Client: The target is a nuclear transport factor 2 family protein from Fulvivirga.

Target sequence: MDTLSDIAVADKFYESFARRDIDGMLSCYHDDVTFEDPAFGKLTGSKAHNMWRMLLQQGDAGLKITHTTPIVKNDKVVTNWEAHYKFSKTGRQVHNIITANMIIKDGKIIDHKDAFDIWRWSRMALGTTGLLLGFTPLVKNKIRSQALKALKKFESQQ

Starting minibinder: MKKMTYEEVVEAYREAGERGDERRMRALAAYLLDMVMFGENATPELYNRAVREFLKIYLEAKARQ

Co-folded model of the target and the binder:
């Protein structure tokens, strides 16, 4: 493991993200990368690549990304990052706060796990829908299924 | 789509609320979410209006007990 080289890969990923440079972002990914977050669950390979393509192509053009300097902790590169955007489905403003844990080998991200509070996200993105659905796993399950449906539709149109 | 209009969903939701049928209310709220986010005429304005309207009905139903 080359700590400085691995930090540079993670930094490039988020610098590229902030510029909306999809090619720069995906150049950091291994072809067989595993990505996971609370909304999409686990995605591998081309699905992980396509999720980022979808987010930049179909997401809010006003998306603002900031990140902290990546650090190495327990053989992982840890980056805290934030996103500010308008959620297109509801028009509501979102400020998401994410901790990313990456495993990097031979200069490529092979495992990328984002952690954020899905309930905090849903209150901002969806408003009071959780109250109407009884604050149950139904809200999380609906978010997951609709995220995956959007990804499948995006892939069918490429 | 289960072939309900927005107005039909609102009326069904109100009727379920009048009966205290919480399970049906949740099912209709889930149906509403699909309709106003992913239906043919979905817009942010429709979504936010629908959620406000259903919240009002929900709160009126809770006040009756």
């Amino acid at each position: 493991m080359d700590t400085l080289s691995d930090i540079a890969v993670a930094d490039k990923f988020y610098e590229s993200f902030a510029r909306r440079d999809i090619d720069g972002m995906l150049s950091c990914y291994h072809d067989d990368v595993t990505f996971e977050d609370p909304a999409f669950g686990k995605l591998t390979g081309s699905k992980a690549h396509n999720m980022w393509r979808m987010l930049l192509q179909q997401g809010d053009a006003g998306l603002k990304i900031t990140h902290t300097t990546p650090i190495v902790k327990n053989d992982k590169v840890v980056t805290n990052w934030e996103a500010h955007y308008k959620f297109s489905k509801t028009g509501r403003q979102v400020h998401n706060i994410i901790t990313a844990n990456m495993i990097i080998k031979d200069g490529k991200i092979i495992d990328h796990k984002d952690a954020f509070d899905i309930w905090r996200w849903s209150r901002m993105a969806l408003g009071t829908t959780g109250l109407l659905l009884g604050f149950t796993p139904l809200v999380k399950n609906k978010i997951r299924s609709q995220a995956l449906k959007a990804l499948k539709k995006f892939e069918s149109q490429q | 789509m289960k072939k309900m209009t927005y107005e039909e969903v609102v009326e069904a939701y109100r009727e379920a609320g009048e009966r205290g049928d919480e399970r049906r209310m949740r099912a209709l709220a889930a149906y509403l979410l699909d309709m106003v986010m992913f239906g043919e005429n979905a817009t942010p304005e429709l979504y936010n209006r629908a959620v406000r309207e259903f919240l009002k009905i929900y709160l009126e139903a809770k006040a009756r007990q």

Consultant: All structures and binding changes here come from computer predictions of the interface, not from measurements.

Client: What does P44E+V51N do? In the binder's third helix, P44 rests on target T90 and V51 on target T128.

Consultant: It is computed to be strongly unfavorable, and no reliable binding pose emerges. Both small nonpolar side chains become polar, which may spoil their packing, but either could be responsible.

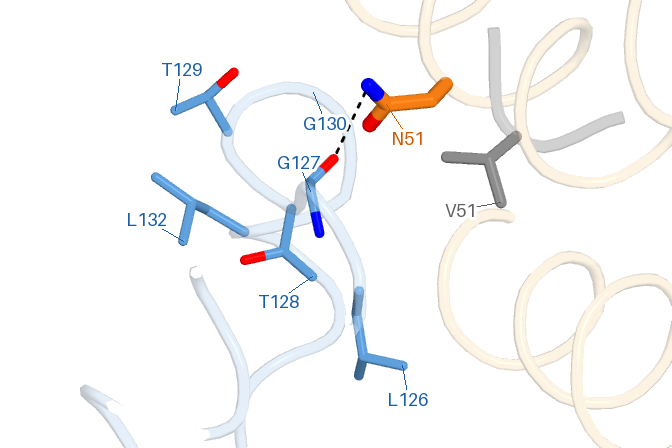
V51N near target T128 and T129, with the old side chain gray, the new one orange and target residues blue. In every panel, a dashed line is a polar contact in that particular model; some don't hold up in repeat predictions, and the text doesn't count them.

Client: And A30M+F38V, in the second helix? A30 grazes target L133, L138 and K142, while F38 lies against target K89 and Q146.

Consultant: This mutant is computed to be unfavorable. M30 reaches target L133 and K142, but V38 hardly meets the ring's former partners, and binder V51 loses target T128. The lost packing may outweigh the gain.

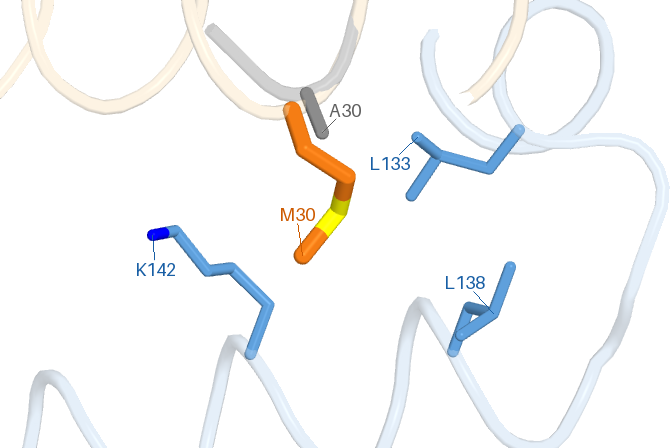
A30M beside target L133, L138 and K142.

Client: What about A29K+V51K+F54K? A29 and F54 both touch target L132, and V51 touches target T128.

Consultant: The set is computed to be highly unfavorable, with no dependable pose. Lysines probably suit this largely nonpolar patch poorly, since burying charge is costly.

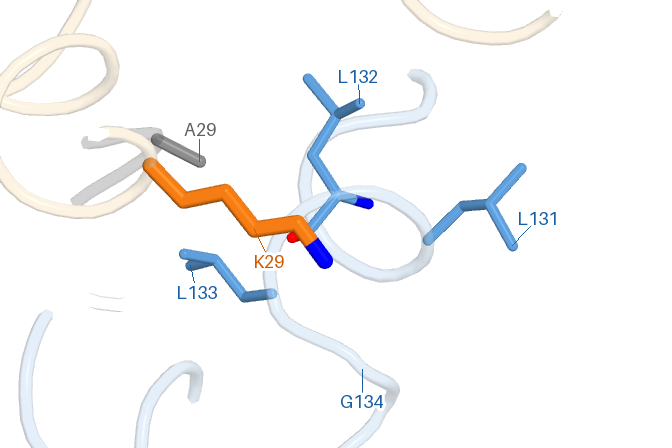
A29K, overlaid on the earlier pose, near target L132 and L133.

Client: How does L33E+Y47Q+F54L fare? L33 contacts target T129 and K142, and F54 target L132. Y47 packs against target T90 and L126, hydrogen-bonding to T129 and the L126 backbone.

Consultant: It too is computed to be very unfavorable, and the binder finds no clear placement. Losing aromatic rings and charging a packing position could each hurt.

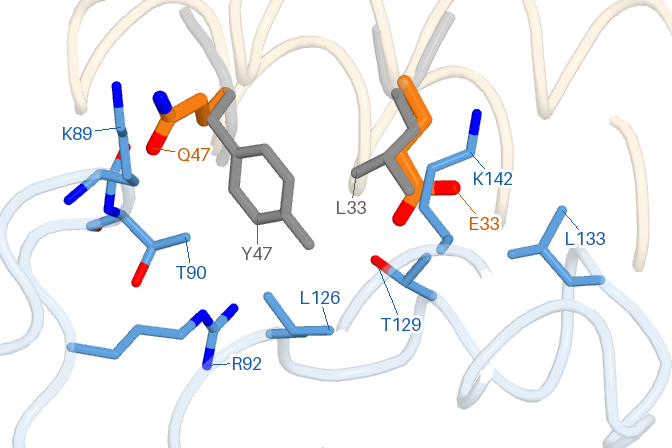
Y47Q and L33E, overlaid on the earlier pose, near target T90, L126, T129 and K142.

Client: Suppose Y47W alone replaces that tyrosine and its contacts with target T90, L126 and T129?

Consultant: Tryptophan is computed to be strongly unfavorable, leaving no trustworthy pose. It is aromatic but bulkier, and lacks the hydroxyl that likely anchors tyrosine here.

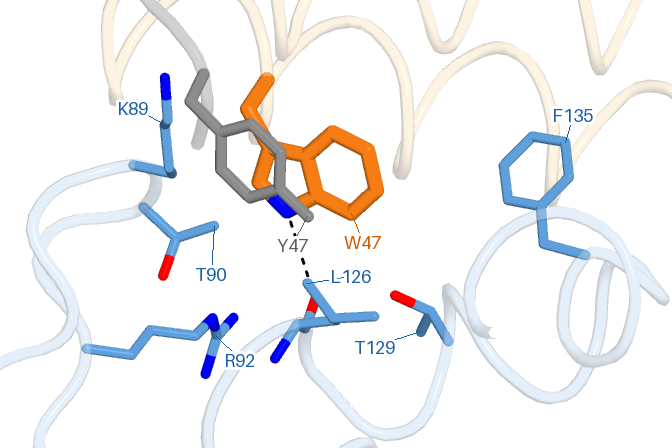
Y47W near target T90, L126 and T129.

Client: And Y47S, among the same target residues?

Consultant: Serine is also computed to be strongly unfavorable, again without a convincing pose. Its hydroxyl sits on a much shorter side chain. The site seems to need tyrosine's ring, reach and hydrogen bonding together.

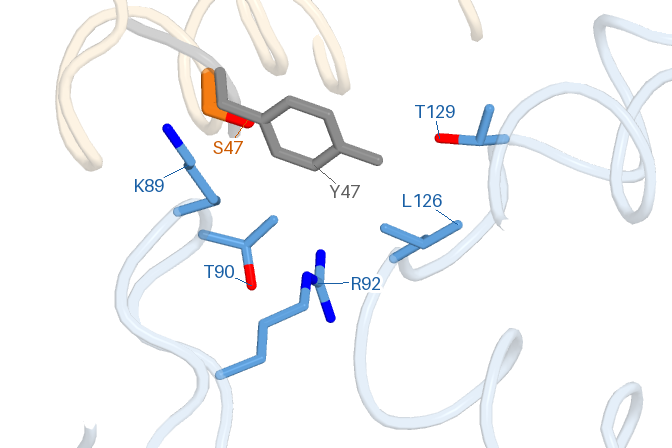
Y47S, overlaid on the earlier pose, near target T90, L126 and T129.

Client: What happens with A29V, where the second-helix alanine touches target L132?

Consultant: That is computed to be favorable and becomes the best design so far. The binder shifts, putting V29 against target F135. Binder L33 trades target T129 and K142 for F135, L138 and V139, while binder R26 leaves target L133. The more hydrophobic contacts probably explain the gain.

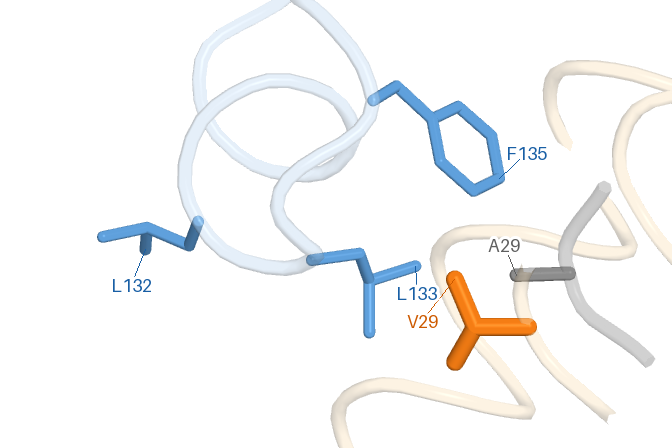
A29V beside target L132, L133 and F135.

Client: With V29 in place, what about L55Y? That third-helix leucine now meets target T129 and L132.

Consultant: It is computed to be about neutral and is not kept. Y55 covers target T128, L131 and L132, but the pose moves. Binder V29 and L33 lose target F135, while V29 and R26 gain target L133, so the changes may cancel.

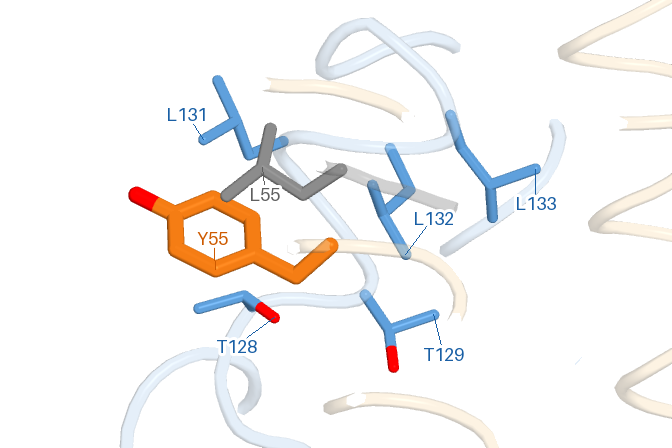
L55Y beside target T128, L131 and L132.

Client: And L55Q, replacing the same leucine against target T129 and L132?

Consultant: Glutamine is computed to be unfavorable. It hydrogen-bonds to target T128 but no longer packs against L132, and the binder slides off target F135 and L138. The polar bond apparently cannot repay the hydrophobic packing that leucine or tyrosine offers.

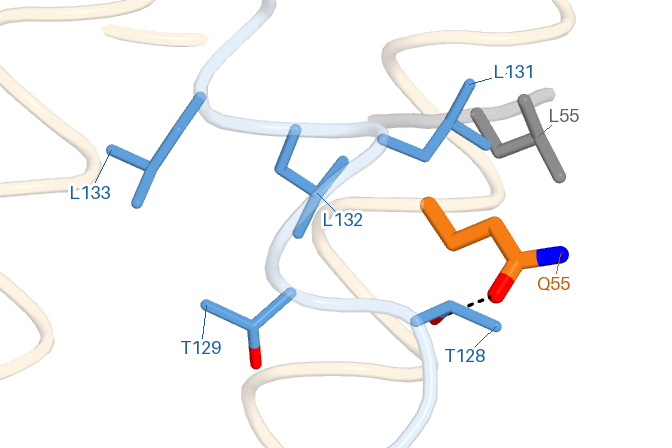
L55Q near target T128 and L132.

Client: What of M37L+F38N, in the second helix? M37 touches target K89 and V139, and F38 target K142 and Q146.

Consultant: The pair is computed to be unfavorable. N38 hydrogen-bonds to target K89 and Q146, but L37 keeps only K89, and in the shifted pose binder L33 loses target L138 and V139. Leucine's shorter reach may matter, though the mutations cannot be separated here.

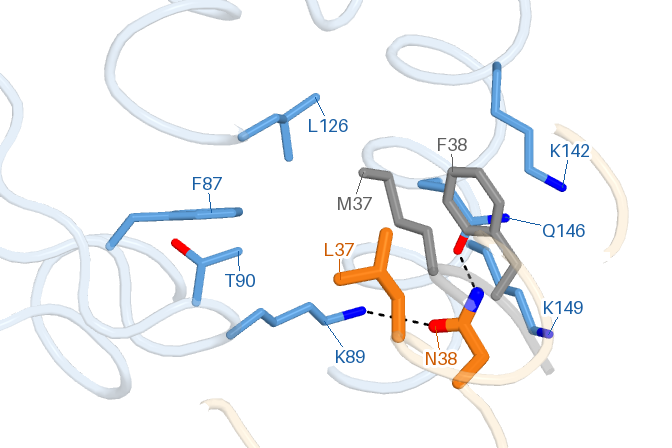
M37L and F38N near target K89, K142 and Q146.

Client: How about V51T+L55Y? V51 sits against target T129, L133 and F135, and L55 against target T129 and L132.

Consultant: Together they are computed to be favorable, giving a new best design so far. T51 still meets target L133 and F135 and hydrogen-bonds to T129, while Y55 adds target L133. Since L55Y alone is neutral, threonine likely makes the difference, perhaps with tyrosine's help, by adding a hydroxyl to a valine-like shape.

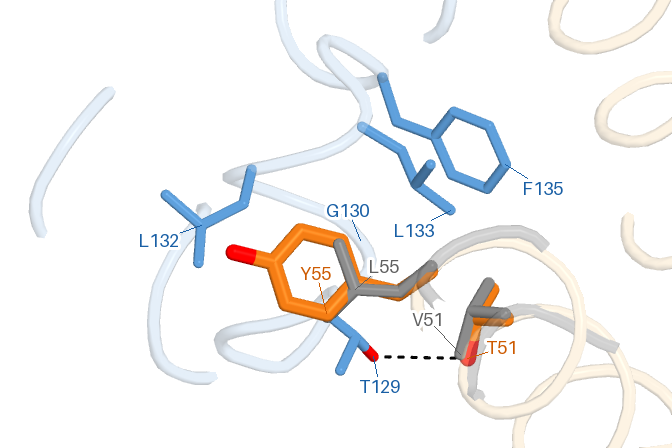
V51T and L55Y beside target T129, L132, L133 and F135.

Client: From there, N48I+T51N+Y55L? N48 hydrogen-bonds to target R92 and the T90 backbone, and T51 and Y55 make the contacts you just described.

Consultant: This is computed to be very unfavorable, with no reliable pose. Leucine is tolerated at 55 in earlier designs, so suspicion falls on losing N48's hydrogen bonds or T51's compact shape.

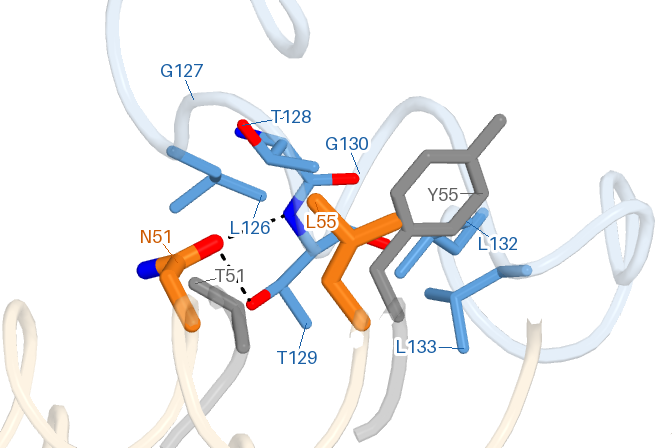
T51N and Y55L near target T129, L132 and L133.

Client: What does V36I+M37L give? V36 has no lasting target contact, and M37 touches target K89 and V139.

Consultant: The mutant is computed to be unfavorable. I36 reaches target F135, and L37 packs against target K89 with a backbone hydrogen bond, but V139 is lost. That recurring loss suggests methionine's long, flexible chain fits better, though M37L never appears alone.

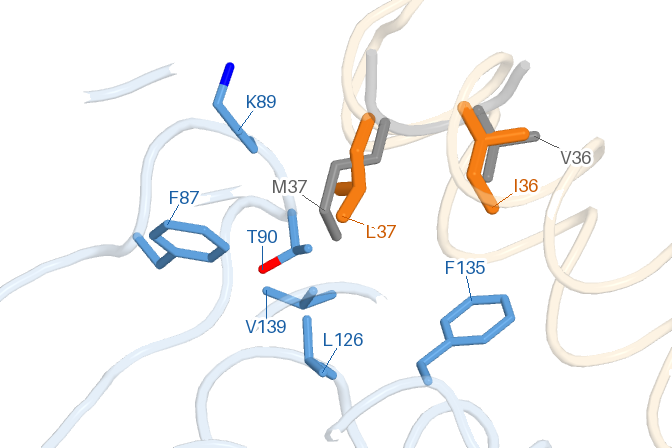
M37L and V36I near target K89, F135 and V139.

Client: And Y13R, in the first helix? Y13 only brushes target L133.

Consultant: It is computed to be strongly unfavorable, and no credible pose remains. So faint a contact does not explain that; the tyrosine may support the binder's own fold.

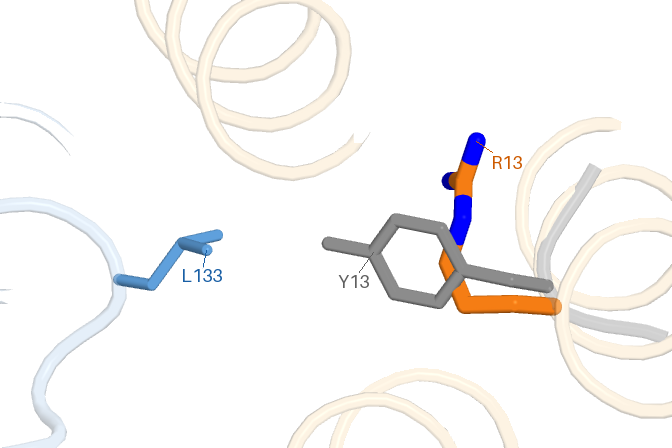
Y13R, overlaid on the earlier pose, near target L133.

Client: What about R26F+F38N+N41D? R26 and the loop residue N41 have no consistent target contact, while F38 lies against target K89, K142 and Q146.

Consultant: The combination is computed to be favorable and is now the best design so far. F26 packs against target L133 and L138, N38 hydrogen-bonds to target K142 and Q146, and D41 makes no steady contact. The binder resettles, with V29 leaving target F135 for T129 and L132. A ring against leucines and an amide against polar groups both seem well matched, but neither is isolated.

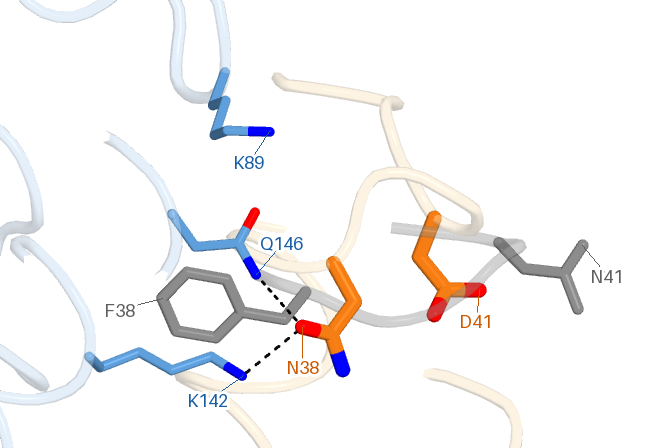
F38N and N41D, with target K89, K142 and Q146.

Client: Then Y13K+T51I? Y13 now grazes target L132, and T51 touches target T128, with a backbone hydrogen bond.

Consultant: That is computed to be highly unfavorable, with no dependable pose. A positive charge at 13 could suffice, as Y13R suggests, so isoleucine's own effect is unclear.

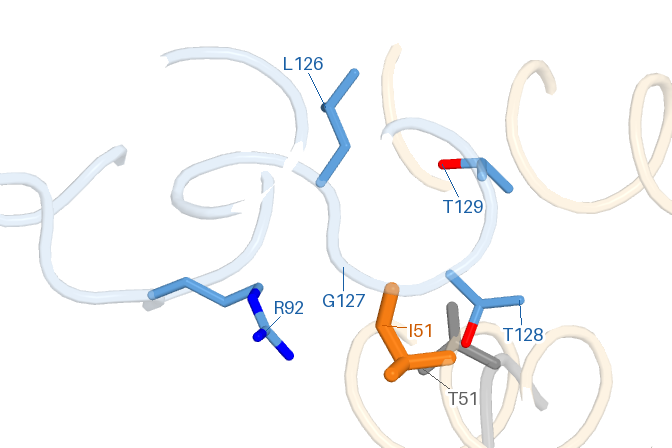
T51I, overlaid on the earlier pose, near target T128 and T129.

Client: How does F26L do, given that F26 rests on target L133 and L138?

Consultant: Leucine is computed to be strongly unfavorable. It only skims target L132 and L133, binder L33 loses target V139, and binder N38 loses its bond to target K142. This pose seems to depend on the larger ring bridging the target's leucines.

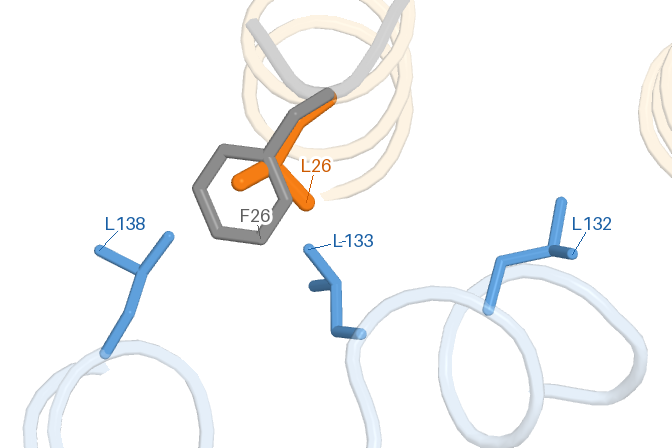
F26L near target L132, L133 and L138.

Client: And N48S? N48 hydrogen-bonds to the backbone of target T90 and leans on target R92.

Consultant: The mutation is computed to be very unfavorable, leaving no reliable pose. Serine is polar too, but probably too short to reach that backbone.

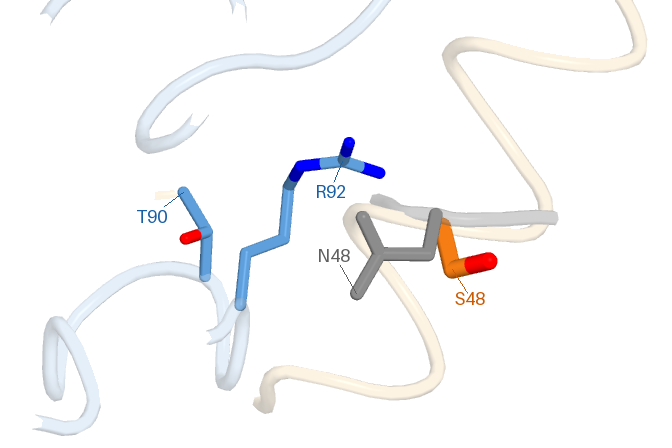
N48S near target T90 and R92.

Client: Which design is best overall?

Consultant: The one carrying R26F+A29V+F38N+N41D+V51T+L55Y. It is predicted to bind far better than the start, with a confidently modelled interface.

Its sequence: MKKMTYEEVVEAYREAGERGDERRMFALVAYLLDMVMNGEDATPELYNRATREFYKIYLEAKARQ

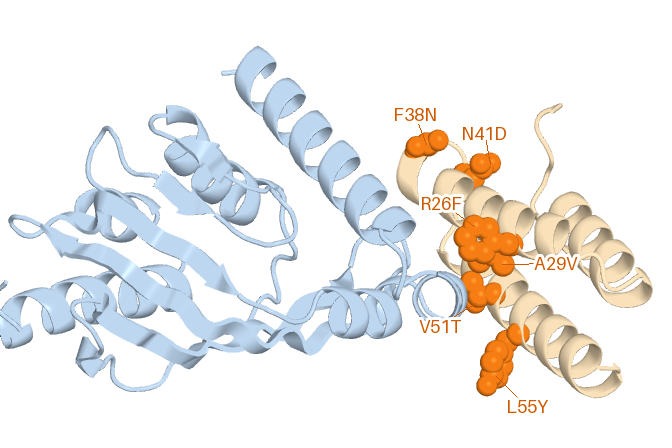
The final complex, with the target pale blue, the binder pale orange and side chains changed from the start as orange spheres.

Client: So what does this target want from a binder?

Consultant: The predictions favor a hydrophobic face on the second and third helices, with well-placed hydrogen bonds. Binder Y47 and N48 appear to be the anchors, at target T90, R92, L126 and T129, and no tested substitute works. A large ring at binder 26 suits target L133 and L138, valine at 29 suits L132 and L133, and nonpolar L33 and M37 cover target V139 and I143. Compact threonine at 51 and tyrosine at 55 fit around target T128.

At the polar edge, binder D34 forms a salt bridge with target K142, and N38 hydrogen-bonds to K142 and Q146, though D34 is never varied and N38 never tested alone. The predictions argue against charges facing the leucine patch, glutamine at 55, shorter side chains at 26, 47, 48 and probably 37, and a positive charge in place of Y13.